Substitutions in a nanobody designed against a TfoX N-terminal domain

The starting design is a 125-residue nanobody (VHH) that lies across two helices and an acidic loop of the TfoX N-terminal domain-containing protein from a Deltaproteobacteria bacterium. All structures and binding effects described here are computed, not measured. Residues are numbered sequentially along each chain, without an antibody numbering scheme.

Target sequence: MSEPSPEVIAAFETALPEDDRVEQKKMFGSPCAFVHRQMFFGTFEASIVARVGPERVLALAEQPGMQVFTLAPDKQWDDYVQMDPTTDPAMVAELATEALAWAAALPKKVKRPKKKLRRRRQKASPTG

Starting nanobody: EVQLVESGGGLVQPGGSLRLSCAASGVTGRIIGMGWFRQAPGKGREFVATHVSNRRVRRTNYADSVKGRFTISRDNAGNSVYLQMNSLRAEDTAVYYCLFVSLGPGDPVGRDAYWGQGTQVTVSS

In silico complex, binder last:
């Protein structure tokens, strides 16, 4: 079972910022939070994850119960910290708030125009 | 000053029931979460049940090990949270702690967490 446990969900919900820019939705069945279309805080299996940037993640990973987020054996997302749901609720909320600020400062994601397959293909420059 | 007092613990036989209470006083700001955790000797603190009620979520969550046997409830007027524990088993033996989480005054994202002192529940023949 890869579904988040009730404990993980409770920890996420308790820490979820009430900022109006925040959008909550599920990613593959796991509750997650977004700002400016950027994920910053969420759940993954038995863990809570927060996007605080790679330098902050490395510092946090020195603490017990925290580590660099590993999506798959060969796949780490260096800007996310992964934490145990038994982490003190105040600390989880502090990291969620930090993650919100960090992600909100990122350049907004640019939707690339999808060309309908009209009769001709054009070269498109991938620009953000 | 915030004070949390748990009560209602004790010694019961397997299959018995207990009702835990936790009364909070002095909490400033808006209470957005309340719950129960437990700790057996030599083990880490374990999630039991929470109720979260904030602008985005209104939800009660239970650990799988207690679902169907335990019920969390609250008294908004008294700032109290309760845990009705039915069909108790030996593995429910632990010190039970209540938790309150509030928003700090004037801080829409900050959280304060307050833990009670604990109440012993012992399930034994």
């Amino acid at each position: 079972m890869s579904e988040p446990s009730p404990e993980v969900i409770a920890a996420f919900e308790t820490a979820l910022p009430e900022d109006d820019r925040v959008e909550q939705k599920k990613m593959f069945g796991s509750p997650c939070a977004f700002v400016h279309r950027q994920m910053f805080f969420g759940t993954f299996e038995a863990s809570i994850v927060a996007r605080v940037g790679p330098e902050r993640v490395l510092a946090l990973a020195e603490q017990p119960g925290m580590q660099v987020f590993t999506l798959a054996p060969d796949k780490q997302w260096d800007d996310y910290v992964q934490m145990d749901p038994t982490t003190d609720p105040a600390m989880v909320a502090e990291l969620a708030t930090e993650a919100l600020a960090w992600a909100a400062a990122l350049p907004k994601k640019v939707k690339r125009p999808k060309k309908k397959l009209r009769r001709r293909r054009q070269k498109a420059s991938p620009t953000g | 000053e915030v004070q949390l007092v748990e009560s209602g613990g004790g010694l019961v036989q397997p299959g018995g029931s207990l009702r835990l209470s936790c009364a909070a006083s002095g909490v400033t700001g808006r209470i957005i979460g309340m719950g129960w955790f437990r700790q057996a000797p030599g083990k880490g603190r374990e999630f039991v049940a929470t109720h979260v009620s904030n602008r985005r979520v209104r939800r009660t969550n239970y650990a799988d090990s207690v679902k169907g046997r335990f019920t969390i409830s609250r008294d908004n007027a008294g700032n109290s949270v309760y845990l009705q524990m039915n069909s108790l088993r030996a593995e429910d033996t632990a010190v039970y702690y209540c938790l309150f989480v509030s928003l700090g005054p004037g801080d829409p994202v900050g959280r304060d967490a307050y833990w009670g002192q604990g109440t012993q529940v012992t399930v034994s023949s």

Framework F47 and N61 of the nanobody rest on the target helix spanning P6 to A15. CDR2 follows that helix into the target loop from L16 to V22, and nanobody R30, R55 and R59 form salt bridges with target E18, D20 and E13, respectively. CDR3 reaches the other target helix at P89, A93 and T97. Each round modifies the baseline, the best design so far, and substitutions always refer to the nanobody.

Round 1 makes R56Y/R59Y in CDR2. R56 lies against target L16 and V22 and hydrogen-bonds to the loop backbone, while R59 pairs with target E13. If tested, this variant is expected to come out behind the baseline, and it is dropped. It yields no reliable pose, so its contacts are unknown and neither substitution can yet be singled out.

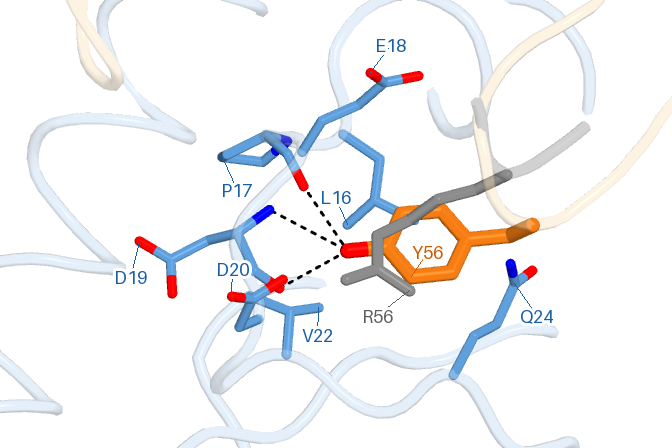
R56Y beside target L16 to D20, V22 and Q24, with the old side chain gray, the new one orange and target residues blue. Dashes in these pictures mark polar contacts in a single prediction; the description keeps to bonds found in a majority of the models.

Round 2 makes R59Q/R111Y, replacing the partner of target E13 and a CDR3 arginine that touches target A93 and hydrogen-bonds to the L16 backbone. Against the baseline, the variant loses heavily on predicted affinity and is discarded. Its placement is again uncertain. Both rounds remove R59, which suggests that its charge matters, although R111Y may also contribute.

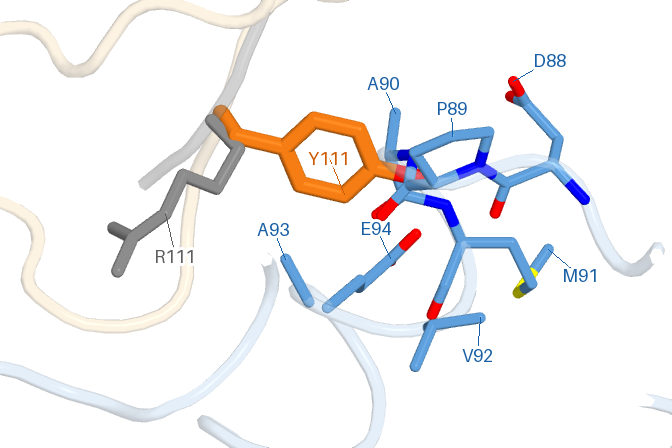
R111Y, laid onto the earlier design's pose, near target D88 to E94.

Round 3 makes I32L/V57I. I32 in CDR1 grazes target T14 and E18, and V57 in CDR2 rests against target E13. Predicted interaction with the target is essentially unaffected, and the baseline stays. L32 only brushes E18 and I57 keeps the E13 contact, as might be expected of conservative exchanges.

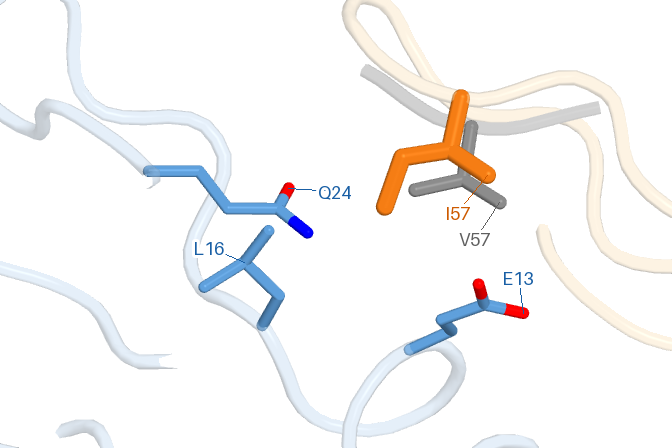
V57I with target E13, L16 and Q24.

Round 4 makes G104R/V109T in CDR3. G104 has no lasting contact, and V109 leans on target T97. The computed binding verdict is favorable, and the variant becomes the baseline. T109 stays against T97 and adds a hydrogen bond through its own backbone, while R104 just reaches target E94. Either that bond or added positive charge near an acidic surface could account for the gain.

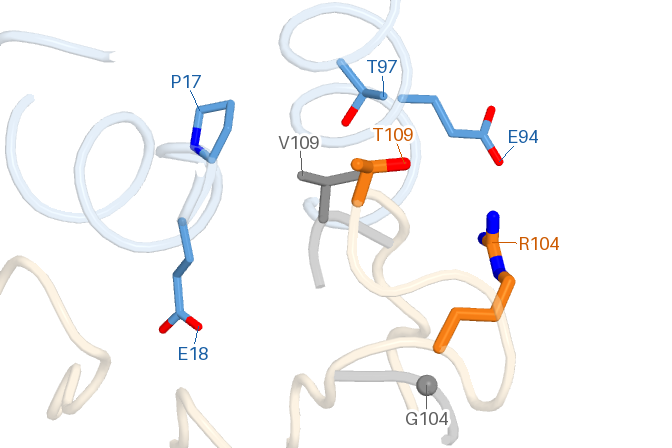
V109T and G104R with target P17, E18, E94 and T97.

Round 5 makes R56Y alone, replacing the arginine that touches target L16 and V22 and bonds to the D19 and V22 backbone. The variant is predicted to come out ahead of the baseline and is carried forward. Y56 lies against target L16, P17, E18 and V22 and hydrogen-bonds to the backbone of P17 and D19. Tyrosine probably fills this loop better, offering a broad ring while still donating a hydrogen bond. This points to R59Y as the liability in round 1, although the baseline has since changed.

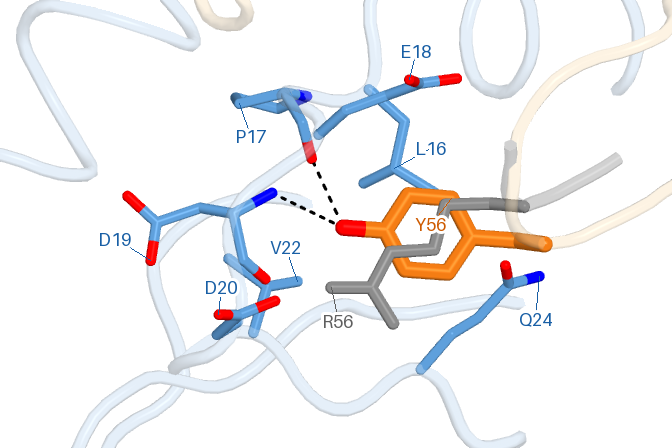
R56Y with target L16 to D20, V22 and Q24.

Round 6 makes V57T/L99G. V57 touches target E13, and L99 in CDR3 touches target P89. The variant ties with the baseline on predicted affinity and is not kept. T57 retains its contact and G99 has none, but nanobody V101 and A113 now meet P89, which may make up for the missing leucine.

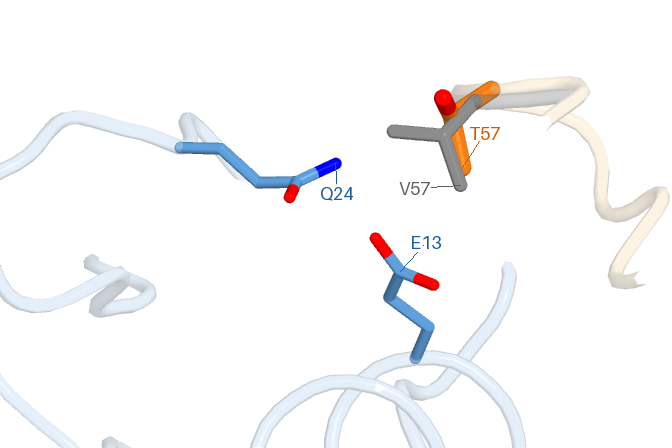
V57T with target E13 and Q24.

Round 7 makes T109N, where the threonine contacts target P17 and T97 and bonds to T97 through its own backbone. Modelled interaction is about the same, so T109 remains. N109 keeps these contacts and adds a hydrogen bond to the target E18 backbone. Packing lost at nanobody F47, L99 and L103 may offset that addition.

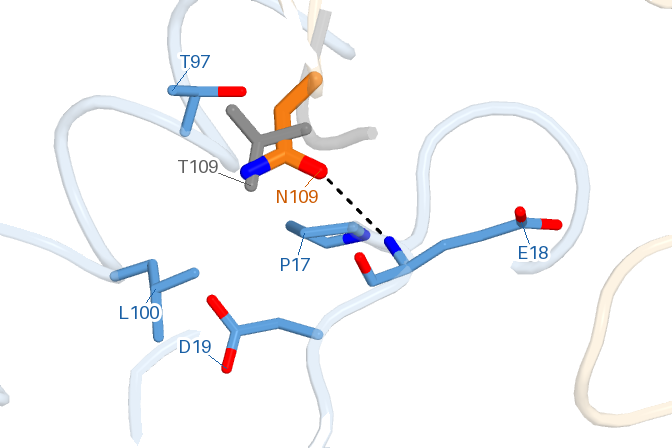
T109N with target P17, E18, D19, T97 and L100.

Round 8 makes P108M in CDR3. The proline rests against target E18, and their backbones share a hydrogen bond. The computed verdict is neutral, leaving the baseline unchanged. M108 preserves both interactions, so the longer side chain appears to add little.

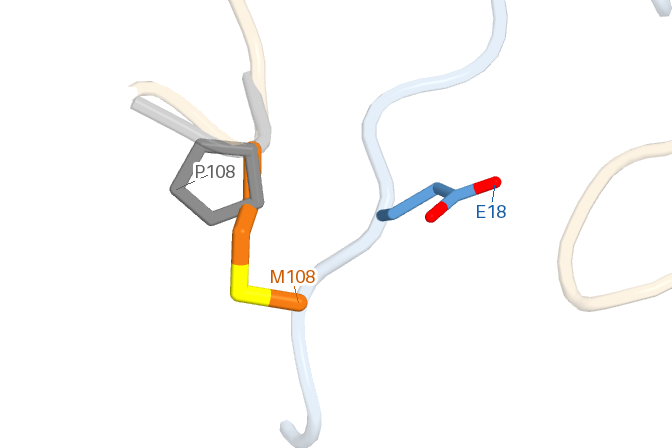
P108M with target E18.

Round 9 makes R59V/T109V, replacing the arginine paired with target E13 and the threonine beside target P17 and T97. In a test, this variant would be expected to fall far behind the baseline, and it is dropped. V109 reproduces the threonine's contacts, whereas V59 hardly reaches E13. The lost salt bridge is the likelier cause, though it is not isolated.

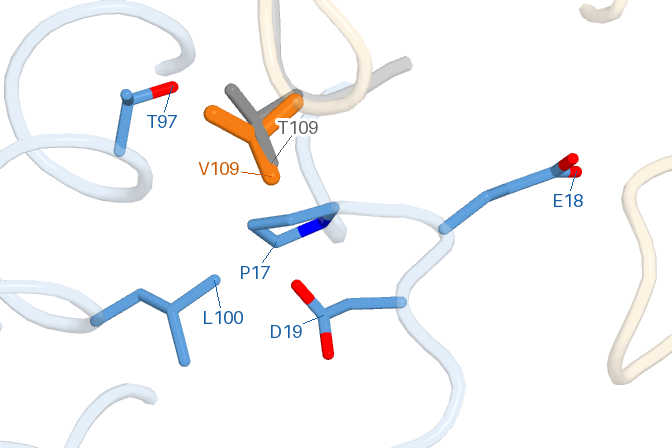
T109V with target P17, E18, D19, T97 and L100.

Round 10 makes V101R, at a CDR3 valine that sits against target T14. The variant loses to the baseline on predicted affinity and is set aside. R101 hydrogen-bonds to the side chain and backbone of T14 and reaches target P89, but nanobody R111 loses its bond to the T14 backbone. The two arginines may compete, and confining a charge at this uncharged patch may cost more than the new bonds return.

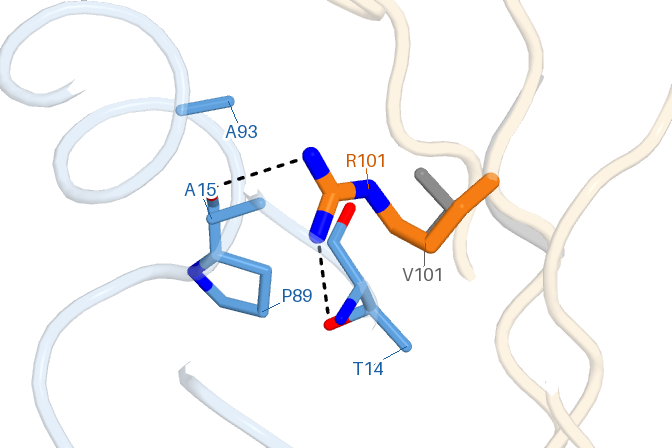
V101R with target T14, A15, P89 and A93.

Round 11 makes Y56L, replacing the tyrosine that spans target L16, P17, E18 and V22 and bonds to the loop backbone. Interaction is predicted to be disfavored, and Y56 stays. L56 touches only L16 and V22 and forms no hydrogen bonds, while nanobody P108 loses its hold on target E18. Hydrophobic contact alone seems insufficient here.

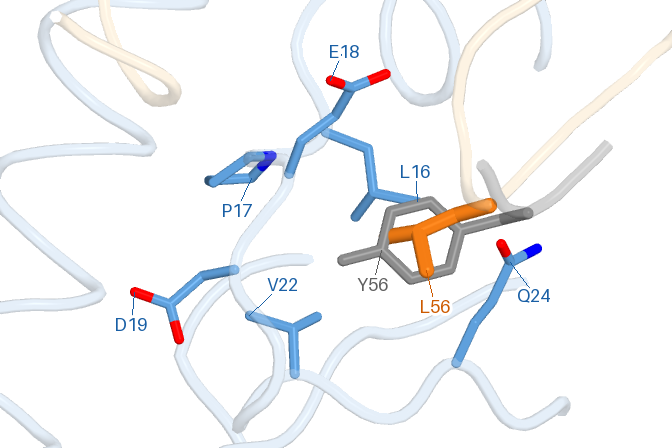
Y56L with target L16 to D19, V22 and Q24.

Round 12 makes Y56R/T109P, changing the same tyrosine and the threonine whose backbone bonds to target T97. The computed verdict is strongly unfavorable, and neither substitution is kept. R56 bonds to the target loop but misses P17, and P109 scarcely meets T97. Round 5 already favors tyrosine over arginine, and proline, which has no backbone NH to donate, plausibly adds to the loss.

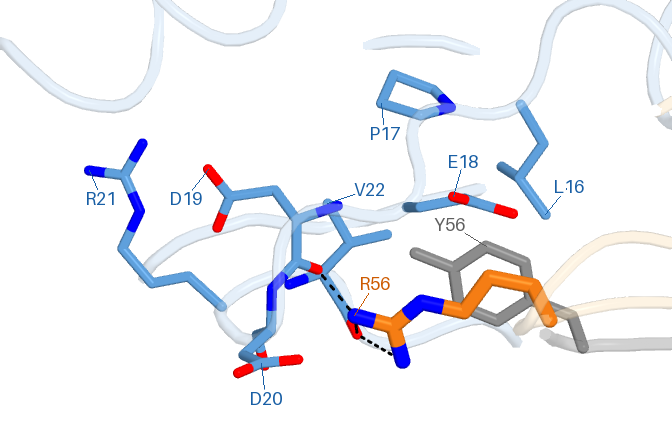
Y56R with target L16 to V22.

Round 13 makes R55I/Y56V. R55 contacts target E18 and forms a salt bridge with D20, while Y56 covers the adjoining loop surface. The variant is expected to finish behind the baseline and is discarded. I55 keeps the backbone bond to E18 and touches target E18, D19 and D20, but cannot pair with their charges. V56 reaches only target L16 and V22, as leucine did, so the separate cost of R55I is unknown.

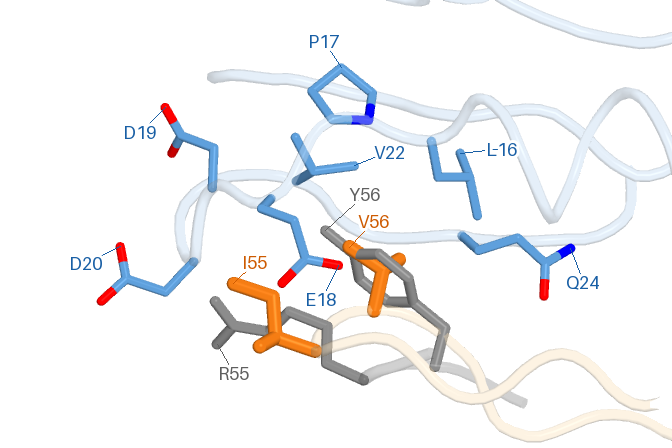
Y56V and R55I with target L16 to D20, V22 and Q24.

Round 14 makes R59P/L99Y, at the residues contacting target E13 and P89, respectively. The variant loses by a wide margin on predicted affinity and is dropped. No dependable pose emerges. Proline removes the salt bridge and could distort the nanobody backbone, although crowding by Y99 cannot be excluded.

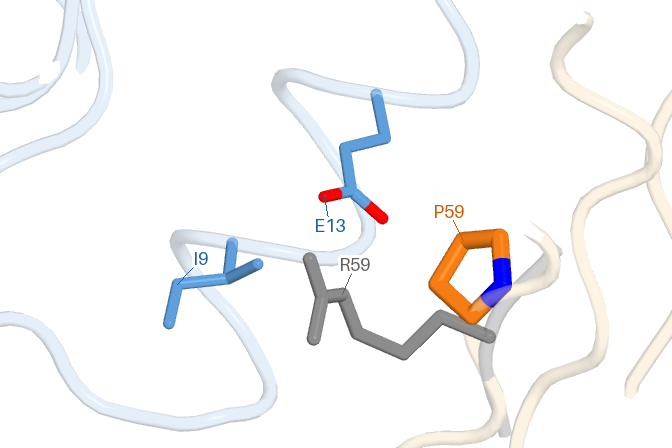
R59P with target I9 and E13.

Round 15 makes G33S, at a CDR1 glycine with no persistent target contact. Interaction is predicted to be favored, and the variant becomes the baseline. S33 touches target T14 and hydrogen-bonds to it, while contact with target P89 shifts from nanobody L99 to V101 and A113. A small hydroxyl side chain probably fills a gap and gives the threonine a polar partner, outweighing the loss of the bond between nanobody P108 and target E18.

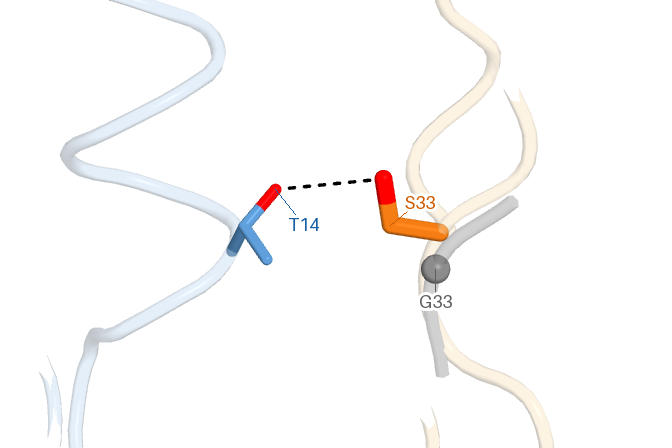
G33S with target T14.

Round 16 makes S33G/P108V. S33 bonds to target T14, and P108 now only skims target E18. The computed verdict is unfavorable, so the baseline stands. V108 restores the backbone bond to E18 and also touches target D19, but G33 leaves T14 without the serine's hydrogen bond. Given round 15, removing the serine is the probable cause.

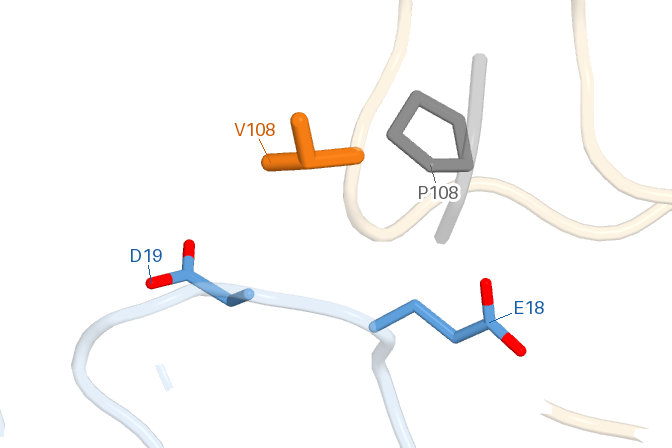
P108V with target E18 and D19.

Round 17 makes L103S/T109N in CDR3. L103 has marginal contact with target E18, and T109 both touches and hydrogen-bonds to target T97. The variant is expected to come out ahead of the baseline and is adopted. S103 has no stable contact, while N109 leaves T97 to lie against target P17 and bond to the E18 backbone. Because T109N alone was neutral in round 7, the gain may depend on replacing a little-used leucine or on the presence of S33. The contacts do not settle this.

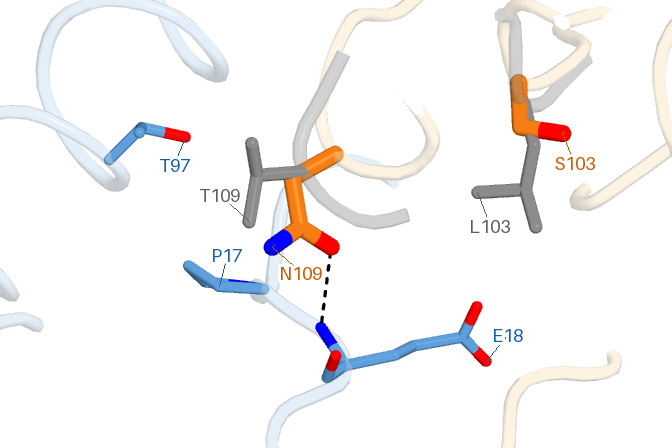
T109N and L103S with target P17, E18 and T97.

Round 18 makes A113Y, at a CDR3 alanine resting on target P89. Against the baseline, the variant loses on predicted affinity and is not kept. Y113 contacts target P89 and A90 and bonds to the P89 backbone, but nanobody V101 loses P89 and I32 loses target T14. The larger ring may displace neighboring packing.

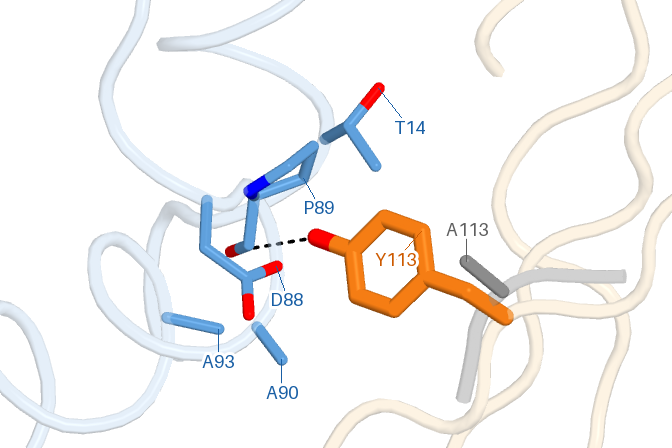
A113Y with target T14, D88, P89, A90 and A93.

The best design overall is that of round 17, which carries G33S/R56Y/L103S/G104R/V109N. It has a confidently modelled interface and is predicted to bind far better than the starting design.

Final nanobody: EVQLVESGGGLVQPGGSLRLSCAASGVTGRIISMGWFRQAPGKGREFVATHVSNRYVRRTNYADSVKGRFTISRDNAGNSVYLQMNSLRAEDTAVYYCLFVSSRPGDPNGRDAYWGQGTQVTVSS

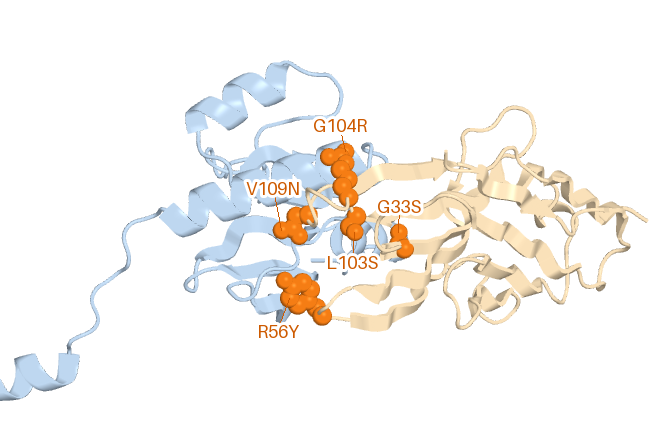
The final complex, with the target pale blue, the nanobody pale orange and side chains that differ from the start shown as orange spheres.

The predictions favor a binder that meets this target's acidic residues with arginine and its loop backbone with hydrogen-bond donors. The clearest gains come from nanobody Y56, covering the target loop from L16 to V22, and S33, bonding to target T14. Nanobody R59 opposite target E13 appears important, since every variant lacking it fares worse, although each also carries another substitution. Nanobody R30, R55 and R111 remain engaged at target E18, D20 and the T14 and L16 backbone, respectively, and framework F47 and N61 hold the first helix, but their individual contributions are untested.

On the nanobody, position 109 accommodates threonine or asparagine, and the best design combines N109 with S103 and R104. Positions 57 and 108 tolerate some variation. The predictions favor compact side chains at 101 and 113 beside target P89, and argue against arginine at 101, tyrosine at 113, aliphatic residues at 56, removal of R59 and, less certainly, proline at 109.